# Substitutions in an antibody against an archaeal methyltransferase

The target is an archaeal methylated-DNA--[protein]-cysteine S-methyltransferase: MNKYPGDNCNTMMDKSEVKTEEDIRRFLADRTEFEKDVYLATYRIPEGKVSTYGRIAKKIGRPNAYRAVGNTLHKNPLHPVVPCHRVVKNDGSFGGDEKRAAERRKQVEDEDVPISNGKVQLCDDILWPSDE

The starting binder is an antibody Fv: VH: QLQLQESGPGLVKPSETLTLTCTVSGGSISSSSYKWVWIRQPPGKGLEWIGHIRYLGYTDYNPSLKSRVTVSVDTSKNQFSLKLNSVAATDTALYYCARRESPSSDSLRVIWGQGTLVTVSS VL: QSALTQPASVSGSPGQSITISCTGTSSNRLWAETASWYQQHPGKAPELMIYKVNKRPSGVSDRFSGSKSGNTASLTISGLQAEDEADYYCSSRDPKRGYVFGGGTKLTVL

Predicted structure:
Amino acid sequence: MNKYPGDNCNTMMDKSEVKTEEDIRRFLADRTEFEKDVYLATYRIPEGKVSTYGRIAKKIGRPNAYRAVGNTLHKNPLHPVVPCHRVVKNDGSFGGDEKRAAERRKQVEDEDVPISNGKVQLCDDILWPSDE
Amino acid sequence: QLQLQESGPGLVKPSETLTLTCTVSGGSISSSSYKWVWIRQPPGKGLEWIGHIRYLGYTDYNPSLKSRVTVSVDTSKNQFSLKLNSVAATDTALYYCARRESPSSDSLRVIWGQGTLVTVSS
Amino acid sequence: QSALTQPASVSGSPGQSITISCTGTSSNRLWAETASWYQQHPGKAPELMIYKVNKRPSGVSDRFSGSKSGNTASLTISGLQAEDEADYYCSSRDPKRGYVFGGGTKLTVL
Repeated sequence: MNKYPGDNCNTMMDKSEVKTEEDIRRFLADRTEFEKDVYLATYRIPEGKVSTYGRIAKKIGRPNAYRAVGNTLHKNPLHPVVPCHRVVKNDGSFGGDEKRAAERRKQVEDEDVPISNGKVQLCDDILWPSDE
Repeated sequence: QLQLQESGPGLVKPSETLTLTCTVSGGSISSSSYKWVWIRQPPGKGLEWIGHIRYLGYTDYNPSLKSRVTVSVDTSKNQFSLKLNSVAATDTALYYCARRESPSSDSLRVIWGQGTLVTVSS
Repeated sequence: QSALTQPASVSGSPGQSITISCTGTSSNRLWAETASWYQQHPGKAPELMIYKVNKRPSGVSDRFSGSKSGNTASLTISGLQAEDEADYYCSSRDPKRGYVFGGGTKLTVL
């Protein structure tokens, strides 16, 4: 399905030009609304904080869609601008195979997030969004 | 061997903009493993983190300064810079640039510049 | 008003052990999990001595050790030497304030 004028005319922005929320929206113009919501919510996670697949699902109004959030983040075309490494499981462990999990753990640790026994030490102060 | 050198004015008038540059030699500023940090120390007082920039241009700033501060990188000159708007006497300090290695490395190191004193005075 | 509280000064004699405390002033208890310690001699830039609570960078003497208990991180210097006389700063990430330093502790070696 062609979203641009003319069937053979595509407007593509270069990945290296994506820096802001508006850039993300333009780069992802052809993605589903669910996918865009996941990537934008993930973009908003501040450095030094983390979220969970369930919290992202809740934030975007799809509280039962945590598996689909995981699948969407697995296909993230904009790492690290969209910081999917900041999204962890409910127990603080990292998703994906052993190699990908280790890479994301390193990235989160580099942001001075507390990690013990390979898991993020979750608490309200580092969880995003805050869950009062 | 990696060295960092601060440069910029030693005297700035109140309400003006302070611009400092840190020149990196003996290493590349483009590495994904590092944070490029600005820290200041008012005379006779403690250390205050101003902000940092890391790979792909991601910045983080001290919230008390965030409205006035910008940190940027010029990869072609192997430099990173601090811009602090609307300075006041309370911005008088020794300003350091630093490179902080990732805590995930086997041994974290912090490499500091010598520091440059900036006085804000009319 | 630092987010991290340190004693203004501590003192010890050569050969003794001393401990410098660093306590968070907010309810954030996780700051201590990422605690770091810096040594600063007069006229010099700070030097990292301890990171991630208890890890030493390469080249730092094993006389320096770190620990935590609750909302307090501690730096312990054993076998105190004259060259240890300096200012010591704790540092950590605070979720609300970003990276913060304690107010500093002057260590005097008597």

All structures and binding outcomes here are computed rather than measured. Residues are numbered sequentially along each chain, not by an antibody scheme.

The site on the target is largely acidic, with Glu109, Asp110 and Glu111 on a helix and Glu47 and Asp112 in loops. Target Tyr43, Pro80, Val81 and Pro114 offer less polar surface.

## Heavy-chain R54K, light-chain R93D and Y99V

Predicted affinity decreases. In the parent sequence, heavy-chain Arg54 forms salt bridges with target Glu47 and Glu111, light-chain Arg93 hydrogen-bonds to the Glu47 backbone, and light-chain Tyr99 to target Asp112. The mutant cannot be placed reliably. An aspartate may be unwelcome among these acids, but no substitution can be singled out.

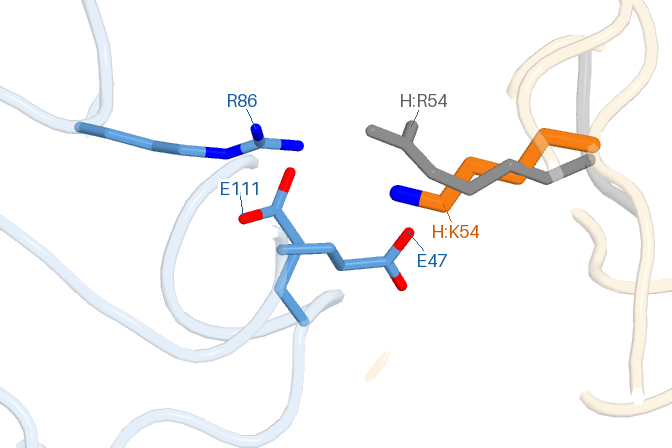
Heavy-chain R54K overlaid on the parent pose, with the old side chain gray, the new one orange, and target Glu47, Arg86 and Glu111 blue. Throughout, dashed lines are the polar contacts of just the one model drawn; the discussion ignores those that don't recur across predictions.

## Heavy-chain Y58N

Computed binding goes up sharply, and this mutant becomes the parent sequence. Tyr58 hydrogen-bonds to the backbone of target Pro80 and Val81, whereas Asn58 only grazes target Tyr43 and Glu47. Heavy-chain Lys35 also loses its bonds to target Glu47 and Asp110. Heavy-chain Arg54 no longer sits near target Arg86, which may ease repulsion, but the contacts do not explain so large a gain.

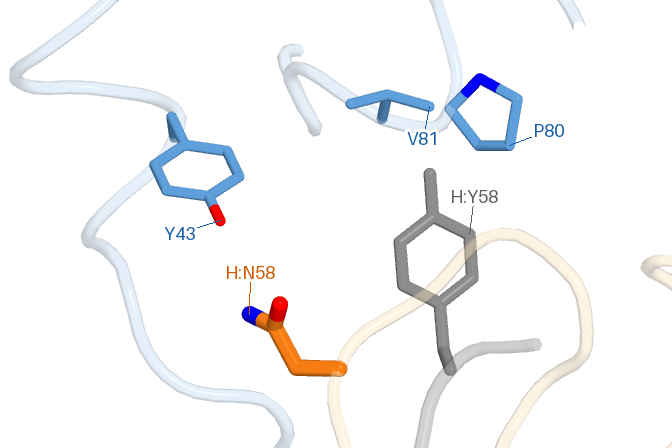
Heavy-chain Y58N with target Tyr43, Pro80 and Val81.

## Heavy-chain P103I

Predicted affinity is essentially unchanged, so proline stays. Both residues rest against target Asp110, suggesting that either nonpolar side chain can serve.

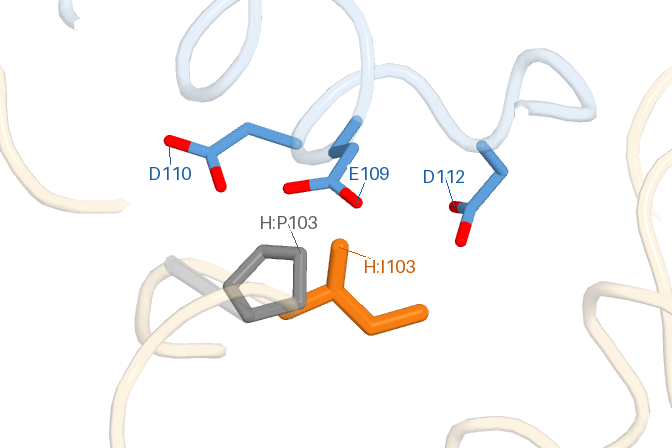
Heavy-chain P103I beside target Glu109, Asp110 and Asp112.

## Heavy-chain S102T

This substitution is predicted to weaken binding. Serine only brushes target Asp110 in the parent sequence, while threonine, with its extra methyl group, presses against it. Heavy-chain Lys35 regains its salt bridge to target Glu47, but heavy-chain Arg54 again approaches target Arg86. The added bulk may shift the fit unfavorably.

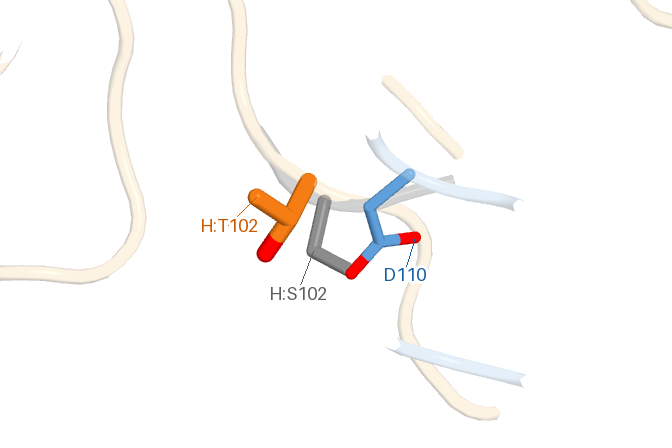
Heavy-chain S102T next to target Asp110.

## Light-chain R93K

Computed binding goes down steeply. Arginine hydrogen-bonds to the backbone of target Glu47 and lies against Gly48 and Asp112, while lysine keeps only the Asp112 contact. A restored salt bridge from heavy-chain Lys35 to Glu47 does not compensate. Since charge is conserved, arginine's flat, hydrogen-bonding guanidinium group is probably what matters.

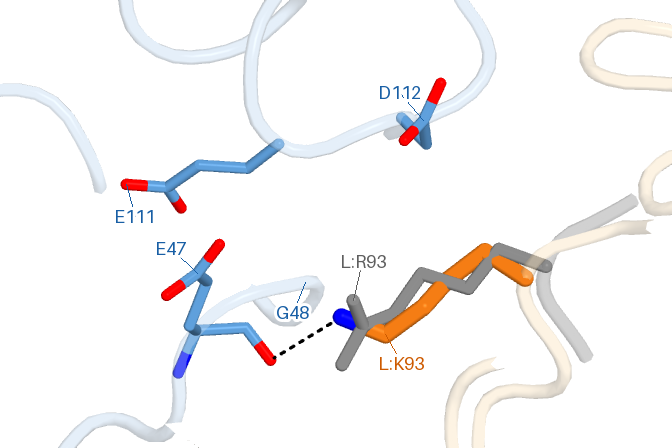
Light-chain R93K among target Glu47, Gly48, Glu111 and Asp112.

## Heavy-chain K35N and P103V, light-chain N28D

The mutant is less likely to bind, by the model. Heavy-chain Asn35 loses lysine's salt bridge to target Asp112, and light-chain Asp28 puts a negative charge beside target Asp125. These electrostatic costs plausibly outweigh any benefit from heavy-chain Val103, which reaches target Glu109 as well as Asp110.

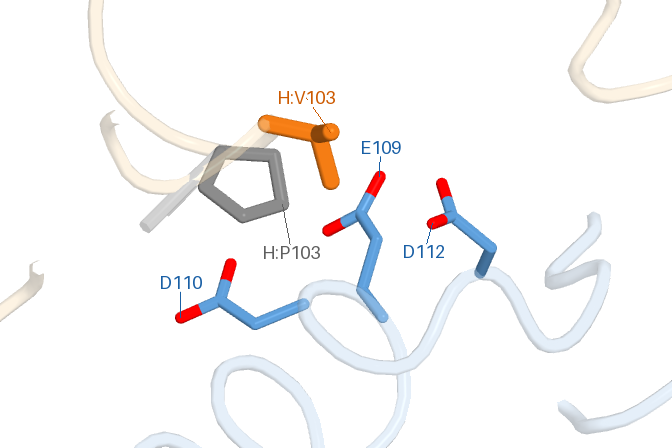
Heavy-chain P103V with target Glu109, Asp110 and Asp112.

## Heavy-chain R100K

Computed binding holds about steady, and the parent sequence keeps arginine. Lysine preserves the salt bridge to target Asp112, so here a positive charge seems sufficient.

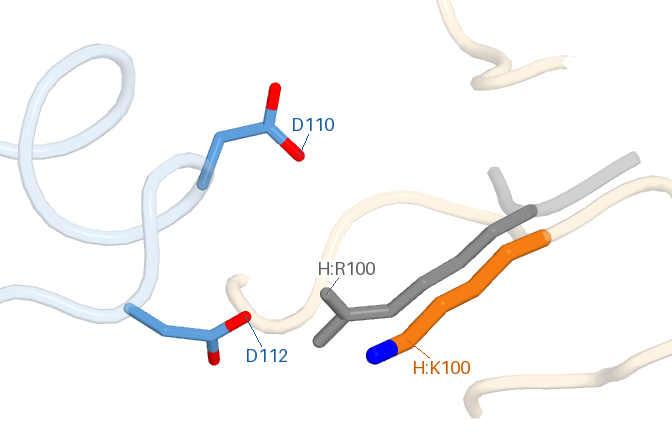
Heavy-chain R100K near target Asp110 and Asp112.

## Heavy-chain N58R and P103N, light-chain T34L

Together these are predicted to weaken binding. Heavy-chain Arg58 pairs with target Glu47 but comes close to the target's positive Arg86. Heavy-chain Asn103 hydrogen-bonds to target Asp112, which light-chain Leu34 touches just as threonine does.

Meanwhile, heavy-chain His52 and light-chain Arg93 lose their hydrogen bonds to Glu47, and heavy-chain Arg100 loses its salt bridge to Asp112. The new polar contacts appear to displace better ones.

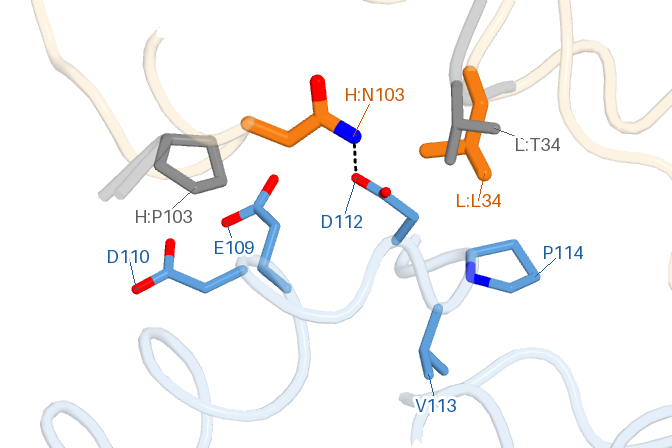
Heavy-chain P103N and light-chain T34L with target Glu109, Asp110, Asp112 and Pro114.

## Heavy-chain R100Y, light-chain R93N and P95S

Predicted affinity decreases greatly. In the parent sequence, heavy-chain Arg100 pairs with target Asp112, light-chain Arg93 holds the target's Glu47 backbone, and light-chain Pro95 rests on target Asp125. No dependable structure emerges for the mutant complex, but removing both arginines from an acidic site is a likely cause.

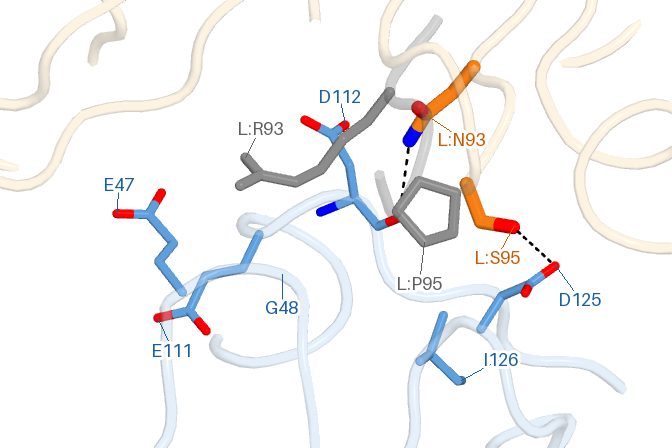
Light-chain R93N and P95S with target Glu47, Gly48, Asp112 and Asp125.

## Heavy-chain R54Y, G57V and P103I

Predicted affinity increases, and all three substitutions enter the parent sequence. Tyr54 gives up arginine's salt bridges, now to target Glu47 and Asp110, but lies against Glu47 and hydrogen-bonds to target Glu111. Val57 reaches target Lys19, where glycine makes no lasting contact. Ile103 adds contact with target Glu109 and a backbone hydrogen bond to Asp110.

Nearby, heavy-chain Lys35 recovers its bonds to Glu47 and Asp110, and heavy-chain Tyr55 meets target Pro80. Because P103I alone is neutral, the gain probably requires at least one of its partners.

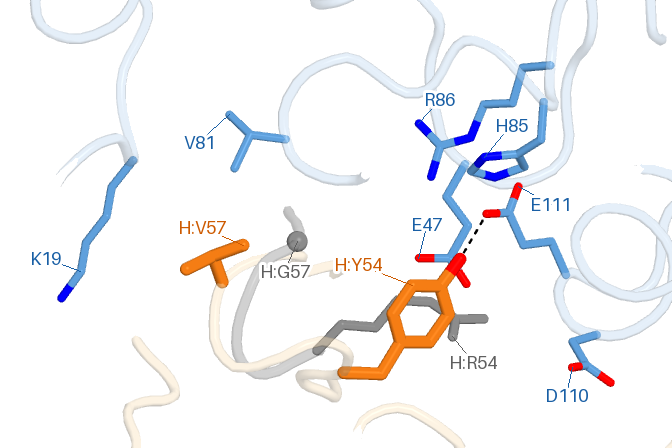
Heavy-chain R54Y and G57V with target Lys19, Glu47, Val81 and Glu111.

## Heavy-chain S104G

The mutant is about as likely to bind, by the model, and is not carried forward. Serine leans on target Lys106, while glycine only skims Lys106 and Asp110. This side chain apparently contributes little.

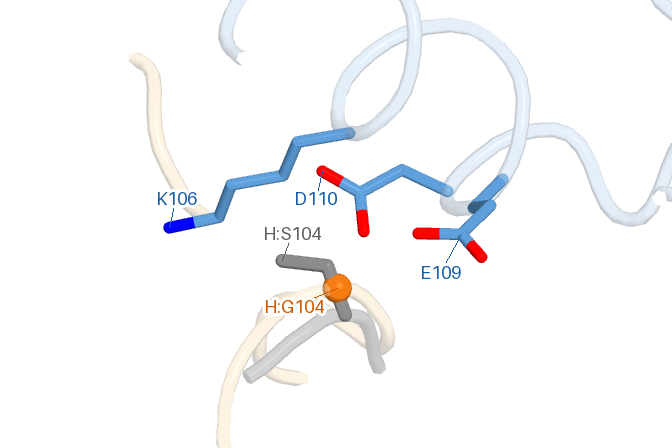
Heavy-chain S104G beside target Lys106, Glu109 and Asp110.

## Heavy-chain D60G, light-chain E33D and R93N

Computed binding goes down by a wide margin. Light-chain Arg93 by now has a salt bridge to target Glu47 as well as its backbone hydrogen bond, and asparagine loses both, touching only target Asp112. The shorter light-chain Asp33 lets go of target Pro114.

Heavy-chain Gly60 removes a negative charge near Glu47, which should help, and other contacts come and go. Given the R93K result, losing arginine is the likeliest cause.

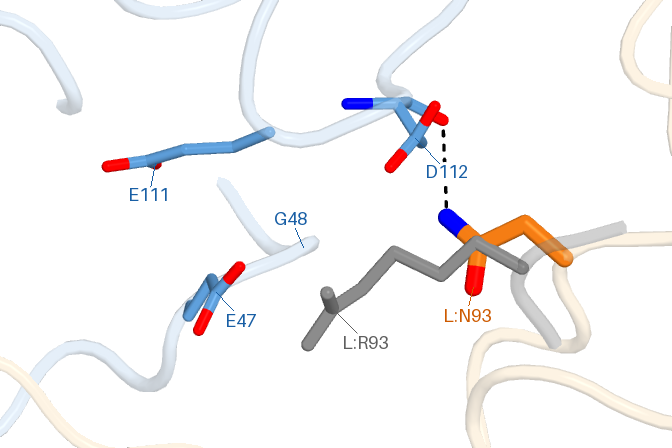
Light-chain R93N among target Glu47, Gly48, Glu111 and Asp112.

## Heavy-chain S33D and N58H, light-chain T34V

This combination is predicted to strengthen binding and becomes the parent sequence. Heavy-chain Asn58 at this stage hydrogen-bonds to target Glu47 and Arg86. Histidine instead settles against target Tyr43 and Val81 and bonds to the Val81 backbone. Heavy-chain Tyr55 and Val57 gain contacts with target His85 and Val81 respectively, although heavy-chain Tyr54 loses its hydrogen bond.

Heavy-chain position 33 makes no stable contact either way, and light-chain Val34 keeps threonine's contacts with target Asp112 and Pro114. Better packing around Val81 may explain the gain, but no substitution is tested alone.

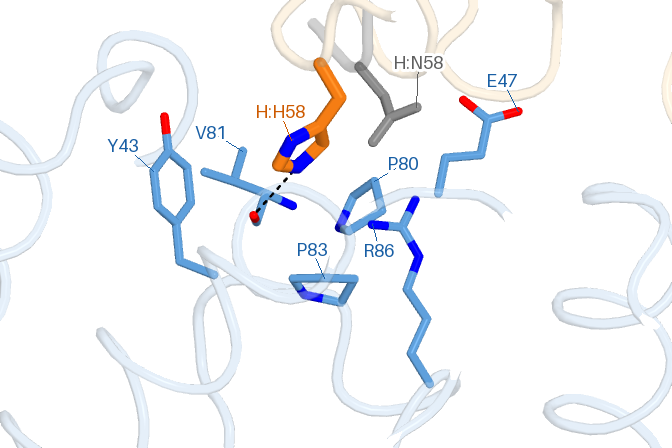
Heavy-chain N58H with target Tyr43, Glu47, Val81 and Arg86.

## Heavy-chain Y55E and V57Y, light-chain R93Y

By the model, this mutant is far less likely to bind. It replaces heavy-chain Tyr55, which covers target Pro80 and His85, heavy-chain Val57, which meets target Lys19 and Val81, and light-chain Arg93, which grips target Glu47. Its placement is too uncertain to show new contacts. Losing arginine could be enough, though disrupted packing may contribute.

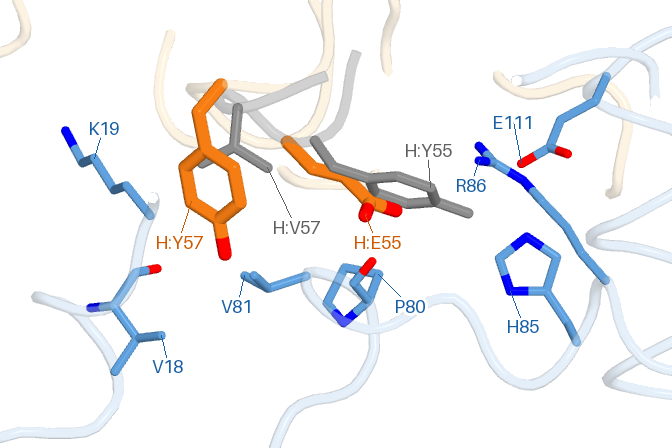
Heavy-chain V57Y and Y55E overlaid on the parent pose, with target Lys19, Pro80, Val81 and His85.

## The resulting design

The best design carries heavy-chain S33D, R54Y, G57V, Y58H (by way of asparagine) and P103I, plus light-chain T34V. Its predicted affinity is far above the starting antibody's, and its interface is modelled with confidence.

Its sequence is: VH: QLQLQESGPGLVKPSETLTLTCTVSGGSISSSDYKWVWIRQPPGKGLEWIGHIYYLVHTDYNPSLKSRVTVSVDTSKNQFSLKLNSVAATDTALYYCARRESISSDSLRVIWGQGTLVTVSS VL: QSALTQPASVSGSPGQSITISCTGTSSNRLWAEVASWYQQHPGKAPELMIYKVNKRPSGVSDRFSGSKSGNTASLTISGLQAEDEADYYCSSRDPKRGYVFGGGTKLTVL

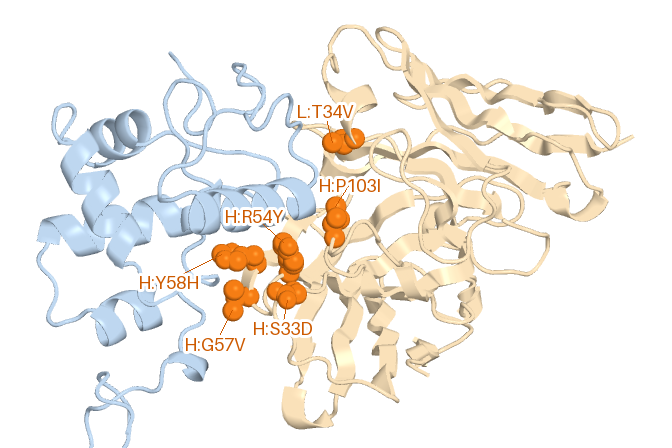
The whole final complex, with the target pale blue, the binder pale orange and side chains that differ from the start as orange spheres.

## What this target wants from a binder

The predictions favor positive charges and hydrogen-bond donors around target Glu47 and Asp112. The clearest preference is for arginine at light-chain 93, where even lysine falls far short, while heavy-chain 100 accepts either. Heavy-chain Lys35 and His52 and light-chain Tyr99 complete this network.

Around it, the predictions favor packing: heavy-chain Tyr54 against target Glu111, and heavy-chain Tyr55, Val57 and His58 over the target's Pro80 and Val81 patch, although this evidence comes from combined substitutions. Beside target Asp110, heavy-chain 102 does better with serine than threonine, and 103 takes proline or isoleucine.

They argue against tyrosine at heavy-chain 58 and, more tentatively, against new acids beside the target's own or positive charges near target Arg86. A new salt bridge is no guarantee of better predicted binding, especially when it comes with lost bonds to Glu47 and Asp112.